User: I have a nanobody designed against a phytoene/squalene synthase family protein from Hyphomicrobiales.
Target: MTHSSEALDPYIRQIRDADGDAERAAVLLTAPVFTLMRWRDVFTQHCRRAVFDEGVIYLDTLAHTLGQVRHRGNLAGTMGMASATTTLLGIIDRAGA
Starting nanobody: QVQLQESGGGLVQPGGSLRLSCAASGFGYDFHLMSWVRQAPGEGREWVSSIQVETGKKYYDDSVKGRFTIARDNVKNTLYLLMDSLKSDDTAVYYCTTIVRDLARGKVRLVWGQGTQVTVSS

Predicted complex (target, then binder):
Amino acid sequence: MTHSSEALDPYIRQIRDADGDAERAAVLLTAPVFTLMRWRDVFTQHCRRAVFDEGVIYLDTLAHTLGQVRHRGNLAGTMGMASATTTLLGIIDRAGA
Amino acid sequence: QVQLQESGGGLVQPGGSLRLSCAASGFGYDFHLMSWVRQAPGEGREWVSSIQVETGKKYYDDSVKGRFTIARDNVKNTLYLLMDSLKSDDTAVYYCTTIVRDLARGKVRLVWGQGTQVTVSS
């Protein structure tokens, strides 16, 4: 277990080590908003490495809702938080079936 | 094991109100997100509202925003959905669900209640 600044945060460790998109979705839905936004680039990187586009959209939608990102220009600018959250819940439900 | 039990459904006139309750019980799991999901006859399941347990963050589907309120009582471990200004389109079975982590395998899944019927008749 390599120790680094981002490796100390339990939610970063969880999304790094996640085994599937259901686990990644659960991390994004349960992590504090402050943690997600403080380490947004790190969470986004793990989602992109896993080709978990729904996670990237969730993070972008959250950032847009909070006024942190105005110029990234993607689907997140047109998607509400309820829709982004519902999408991640569906991923967890389908995987747990 | 986690168990969810909904109550509070019933027959109501358009414009009326109902309060749904979801009692959660069980140990050996982490609660993360609690949600209400509904299913109208002949339709798929539709997310209505969620609350993050740790932060209190609330989410609503656009079709219920401003009319429904989700809340959680941490002491009673009970989830609520206060439904106001009910419309015939709100007629559905309402389910409570939560994200749990299987401690033995580290996998996540949703646990579902049995549902409670809400009927808005005009």
How does it sit?

Advisor: It lies across a mostly helical surface. All structures and binding effects described here are computed predictions, not laboratory measurements. Numbering runs sequentially along each chain.

In CDR1, H32 and L33 rest against target T30 and L29, respectively. In CDR2, E54 hydrogen-bonds to target Y11 and T55 touches target P32. CDR3 sets I99 against target L29, L89 and I92, V108 against target A22, E23 and A26, and L110 against target I92 and D93, while R101 forms a salt bridge with target E23. From the framework, W47 meets target T86 and W112 hydrogen-bonds to target D93. This design is our initial reference.

User: What's K57E/R105S likely to do to binding?

Advisor: Likely enhance it greatly, so this mutant becomes the reference. Neither original residue has a steady target contact. E57 now grazes target P32 and V33, while S105 stays free. Elsewhere, binder Q52 reaches target T30, binder D61 hydrogen-bonds to the backbone of target A82, and binder I99 trades target L89 for A26. Shedding positive charge may help the nanobody settle, but neither mutation can be credited alone.

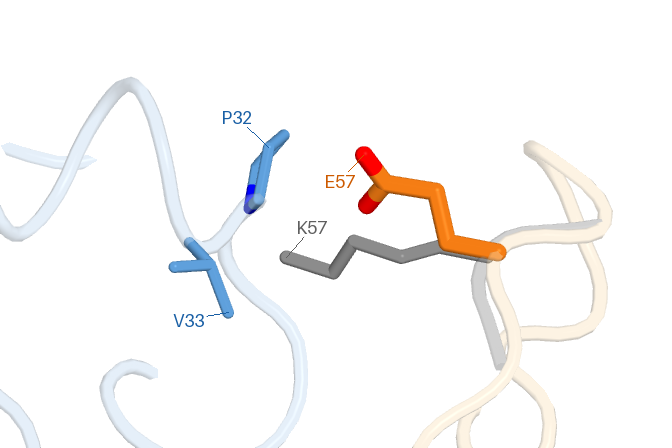
K57E beside target P32 and V33, with the old side chain gray, the new one orange and target residues blue. Throughout, dashed lines are the polar contacts of just the one model drawn; the text goes by what most predictions agree on, which may be fewer bonds.

User: Tell me whether the L33H mutant gains or loses affinity.

Advisor: It loses a great deal of predicted affinity. Histidine still touches target L29 and adds a hydrogen bond to its backbone, but the nanobody binds in a different orientation. A polar ring probably replaces leucine-to-leucine packing poorly.

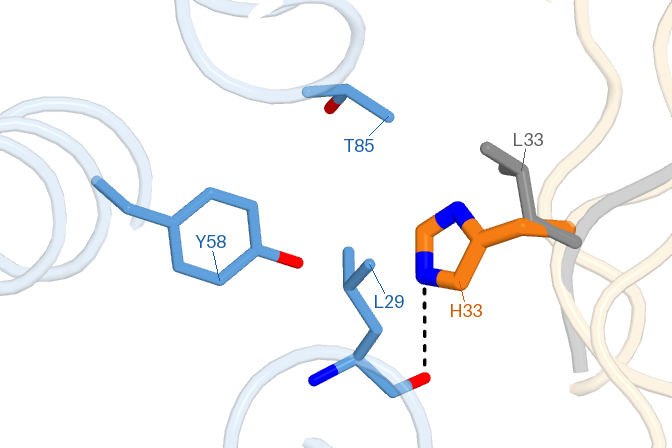
L33H with target L29, Y58 and T85.

User: Should I expect E57N/I99Y/V108R to leave binding intact, or change it?

Advisor: Expect a change, much for the worse. No reliable binding arrangement emerges. In the reference, binder I99 and V108 lie against target helices around A26, where bulky tyrosine and long, charged arginine may not fit. Binder E57's light contact could matter too.

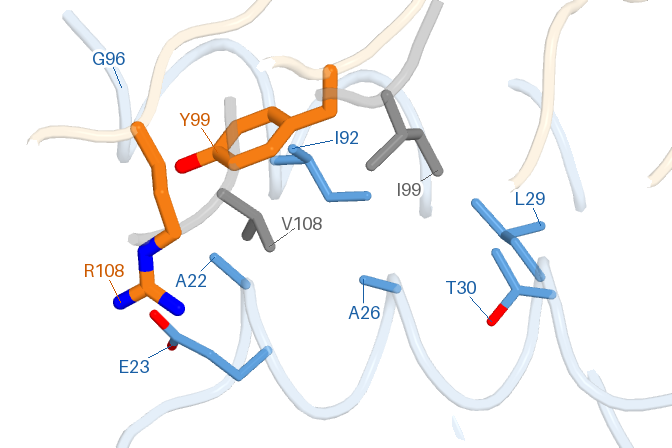
V108R and I99Y with target A22, E23, A26, L29, T30 and I92.

User: Is L33E/L103R/A104V a weaker or stronger partner for the target?

Advisor: Far weaker, the prediction suggests, with no convincing placement. Binder L103 and A104 have no stable contacts to lose, so a charge facing target L29 is a plausible cause, though L33E is not isolated here.

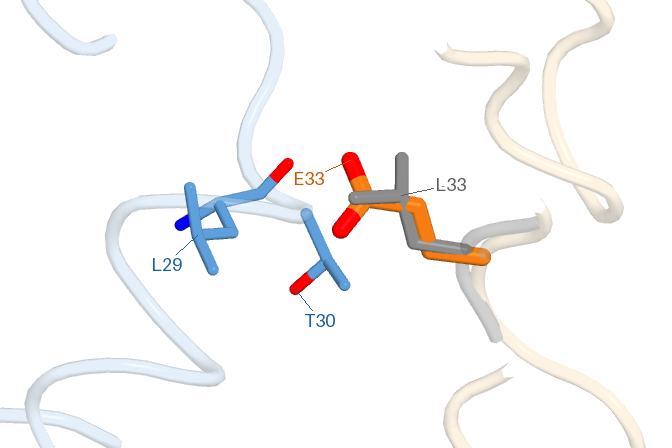
L33E with target L29 and T30.

User: Is binding lost, kept or gained with V108A?

Advisor: Predicted binding declines. Alanine gives up valine's packing against target A22, E23 and A26, making a backbone hydrogen bond to E23 instead. The nanobody shifts, and its R45 gains a salt bridge with target D93 while its W47, Q52 and D61 lose contacts. Valine's branches seem to help seat the loop.

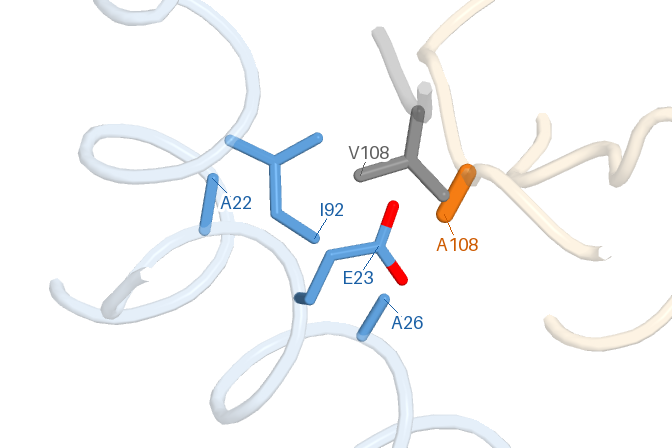
V108A with target A22, E23, A26 and I92.

User: What's E54D/E57F/I99M likely to do to binding?

Advisor: Likely diminish it sharply. Binder residue 54 moves from target Y11 to V33, and residue 57 from target P32 and V33 to L66 and L75. M99 keeps isoleucine's partners and adds target T30. But the nanobody shifts, and its W47 loses target M81, T85 and T86, which may outweigh the new contacts.

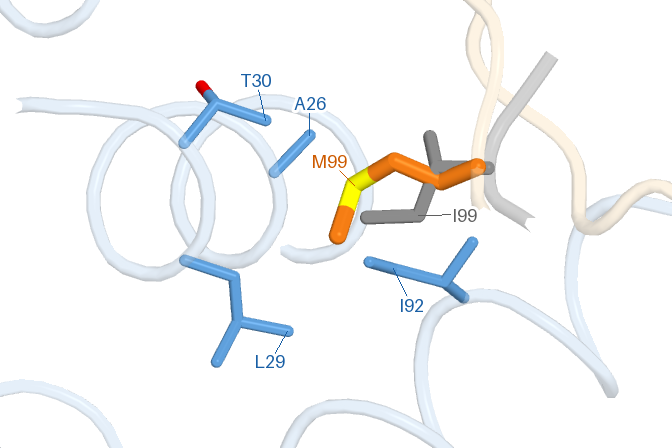
I99M with target A26, L29, T30 and I92.

User: Tell me whether H32Y/Q52W gains or loses affinity.

Advisor: It is predicted to lose heavily. Y32 still meets target T30, but W52 exchanges glutamine's packing and backbone hydrogen bond there for contact with target V33. The binder slides, losing hydrogen bonds to target T86 and A82. The larger rings may be hard to accommodate.

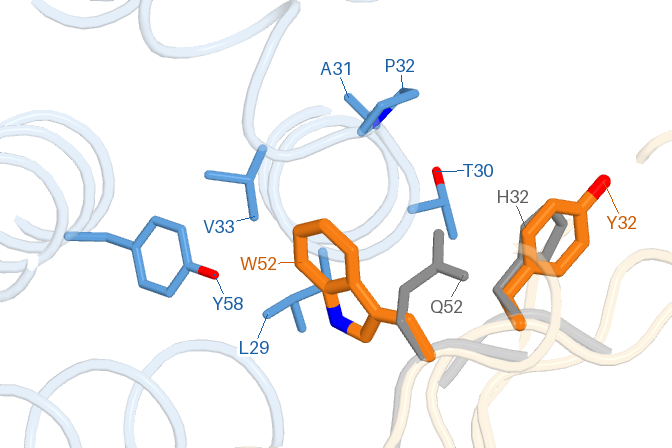
Q52W and H32Y with target L29 through V33 and Y58.

User: Should I expect K107P/V108S/R109S to leave binding intact, or change it?

Advisor: Expect a large change for the worse, with no dependable fit. In the reference, binder K107 brushes target E23 and binder R109 brushes target I92 and G96, while V108 packs between them in the loop. Serine removes that nonpolar bulk and proline restricts the backbone, so either could contribute.

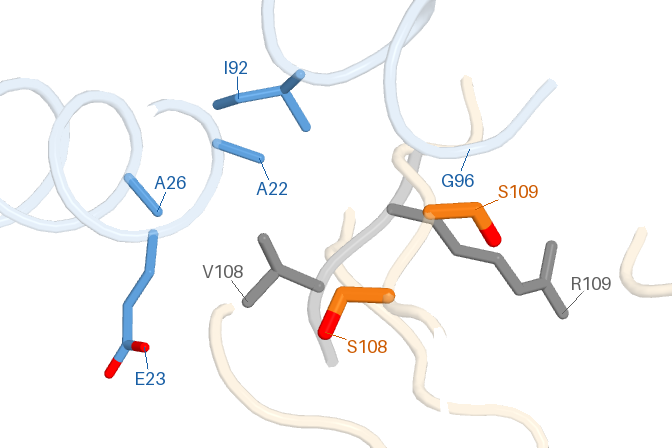
V108S and R109S with target A22, E23, A26, I92 and G96.

User: Is I99L/L110F a weaker or stronger partner?

Advisor: Much weaker, as modelled, and its position is uncertain. The reference has I99 against target A26, L29 and I92, and L110 against target L89, I92 and D93. Both replacements remain hydrophobic, which suggests that shape matters here.

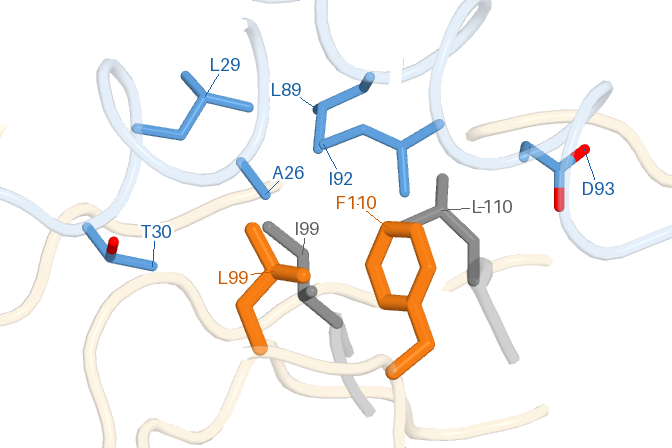
I99L and L110F with target A26, L29, T30, L89, I92 and D93.

User: Is binding lost, kept or gained with K107I?

Advisor: Predicted binding falls steeply. Lysine only skims target E23, and isoleucine finds no steady partner. Yet the nanobody shifts, its W47 losing target M81 and a hydrogen bond to T86, and its D61 losing a hydrogen bond to target A82. The local contacts don't explain so large an effect.

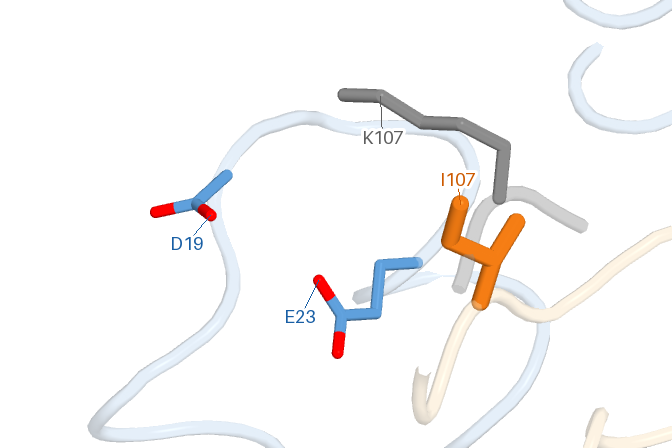
K107I with target D19 and E23.

User: What's Q52S/E54Y/I99L likely to do to binding?

Advisor: Likely diminish it greatly, and no trustworthy complex emerges. Serine may be too short for glutamine's hydrogen bond to the backbone of target T30. Tyrosine adds bulk near target Y11, and leucine moves the branch at binder position 99. Their effects can't be separated.

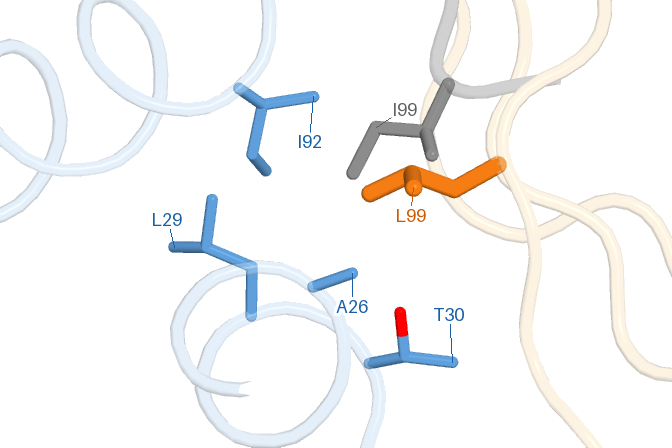
I99L with target A26, L29, T30 and I92.

User: Tell me whether L110F alone gains or loses affinity.

Advisor: It loses much of its predicted affinity and has no settled placement. The rigid ring probably fits poorly where leucine meets target L89, I92 and D93. This mutation could account for the I99L/L110F result by itself, leaving the effect of I99L unresolved.

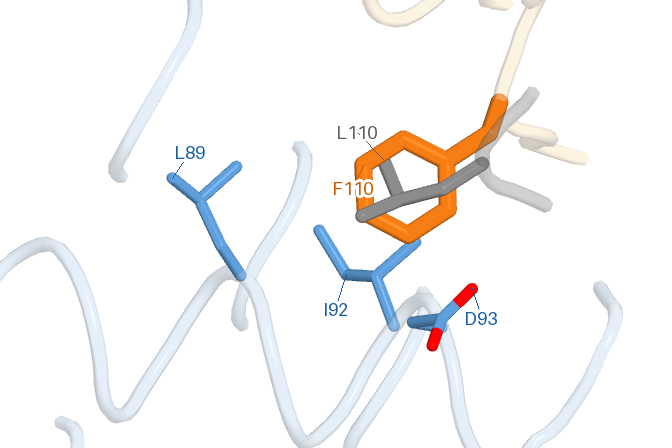
L110F with target L89, I92 and D93.

User: Should I expect K58T to leave binding intact, or change it?

Advisor: Expect a change for the better, and K58T joins the reference. Neither side chain at this CDR2 position steadily touches the target. Binder F31 gains contact with target A26, while binder Q52 loses its packing against target T30. The benefit may be indirect, since these contacts don't clearly explain it.

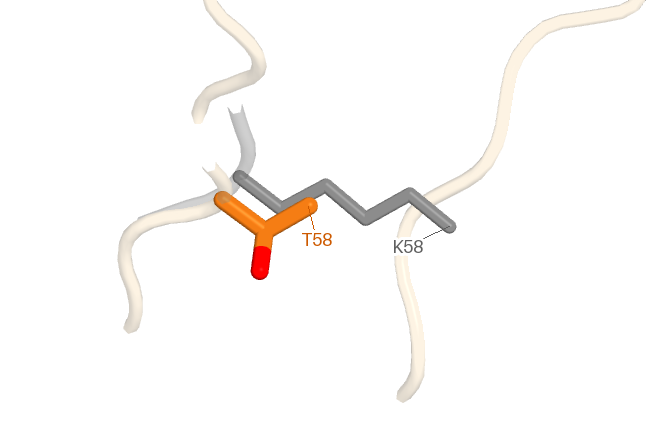
K58T, with no target residue close enough to draw.

User: Is Y59F/R109Y/L110Y a weaker or stronger partner?

Advisor: Far weaker by prediction, with no credible docking. Binder Y59, against target V33, loses its hydroxyl, and the lightly engaged R109 turns aromatic. L110Y puts a ring where phenylalanine already fares badly, making it a likely but unproven cause.

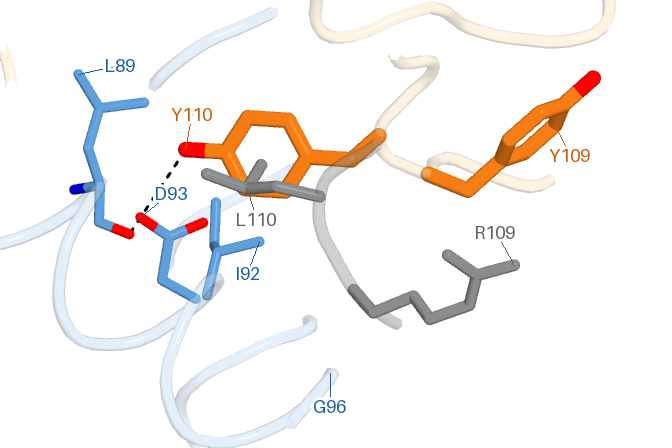
L110Y and R109Y with target L89, I92, D93 and G96.

User: Is binding lost, kept or gained with V108L?

Advisor: Computed binding declines. Leucine keeps target E23 and A26 but loses A22. Binder F31 also leaves target A26, and binder W47 leaves target L89. With both alanine and leucine falling behind, valine's size and branching seem best matched to this helix.

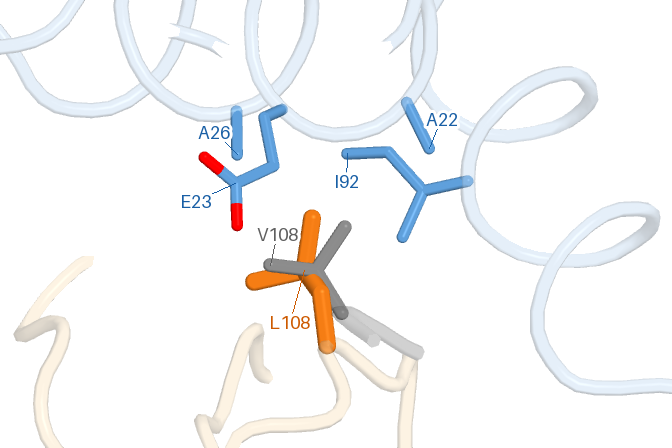
V108L with target A22, E23, A26 and I92.

User: What's F31L likely to do to binding?

Advisor: Likely diminish it. Phenylalanine in CDR1 lies against target A26 and T30, whereas leucine makes no lasting contact. The salt bridge from binder R101 to target E23 also disappears, which may contribute.

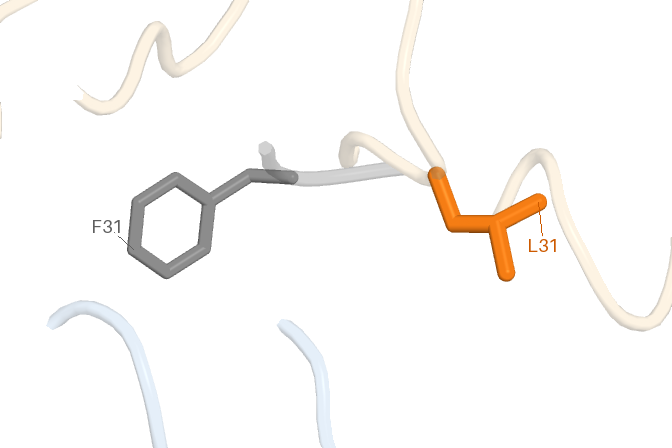
F31L, with no target residue near enough to show.

User: Tell me whether F31T/H32L/Y59M gains or loses affinity.

Advisor: It gains predicted affinity and becomes the reference. T31 gives up phenylalanine's contacts, L32 packs against target T30 where histidine only grazes it, and M59 keeps tyrosine's contact with target V33. Binder E57 now packs against V33 too, and binder I99 swaps target A26 for L89. Binder Q52 loses a hydrogen bond to target Y11, and binder L110 loses target I92. Closer packing around target T30 and V33 may compensate, though no single mutation is isolated. The ring at binder position 31 is evidently dispensable in this combination.

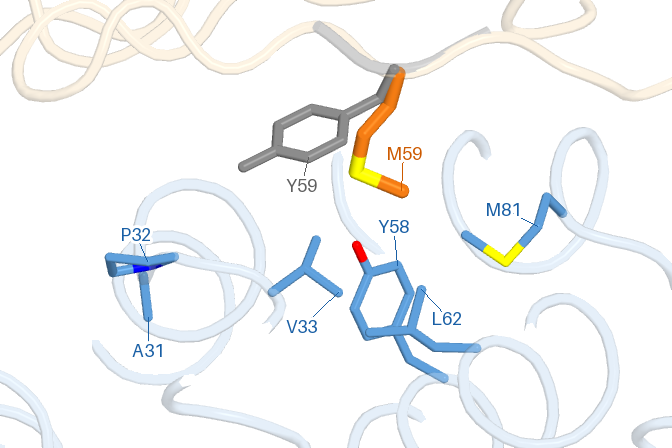
Y59M with target A31, P32, V33, Y58, L62 and M81.

User: Should I expect Q52W/E57P/I99V to leave binding intact, or change it?

Advisor: Expect it to become much worse. W52 leaves glutamine's partners, target T30 and A31, to pack against L29 and hydrogen-bond to its backbone. P57 loses both packing and a hydrogen bond at target V33. The shorter V99 keeps target I92 but loses L29 and L89. Both CDR2 and CDR3 seem to lose grip.

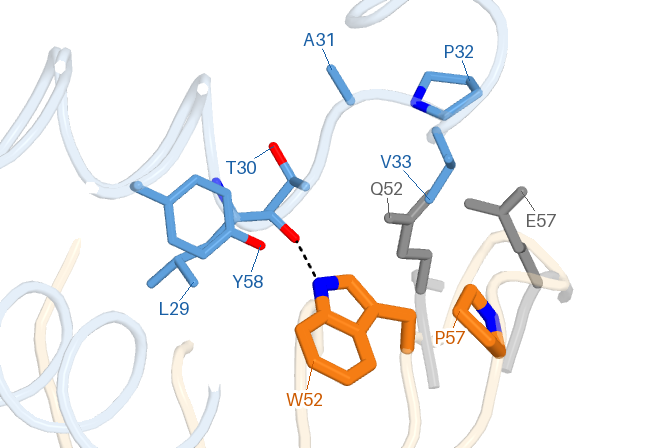
Q52W and E57P with target L29 through V33 and Y58.

User: Which design comes out best, and what does this target want?

Advisor: The best carries F31T/H32L/K57E/K58T/Y59M/R105S. It is predicted to bind far better than the start, with a confidently modelled interface.
Sequence: QVQLQESGGGLVQPGGSLRLSCAASGFGYDTLLMSWVRQAPGEGREWVSSIQVETGETMYDDSVKGRFTIARDNVKNTLYLLMDSLKSDDTAVYYCTTIVRDLASGKVRLVWGQGTQVTVSS

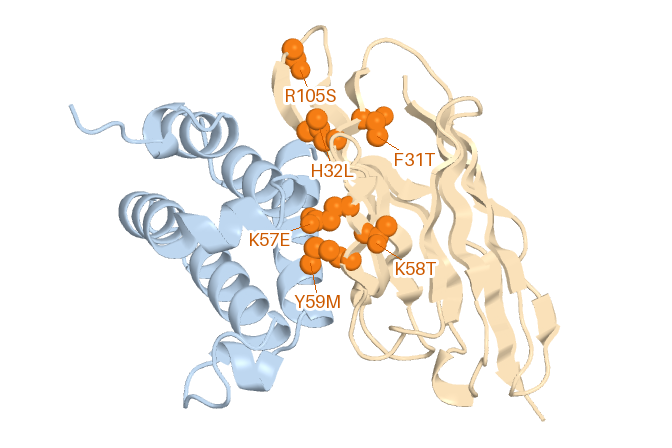
The final complex, with the target pale blue, the binder pale orange and side chains that differ from the start as orange spheres.

The predictions favor closely fitted aliphatic side chains against the target's helices: leucine at binder position 33 for target L29, isoleucine at 99 for target L29, L89 and I92, valine at 108 for target A22, E23 and A26, and leucine at 110 for target L89 and D93. Binder L32 and M59, favored as part of a combination, cover target T30 and V33.

Around these, the favored design has polar groups. Binder Q52 and E57 hydrogen-bond to the target backbone at A31 and V33, binder E54 bonds to target Y11, and binder R101 pairs with target E23. The framework contributes too, with W47 against target M81, A82, T85 and T86, E46 and D61 at target A82, and W112 at target D93.

The predictions disfavor histidine at binder position 33, an aromatic ring at 110, and a smaller or larger side chain at 108. Replacing binder Q52 or I99 also looks risky, though that evidence comes only from combined mutations. Even positions with little or no contact count, as the predictions favor lysine over isoleucine at 107 and threonine over lysine at 58.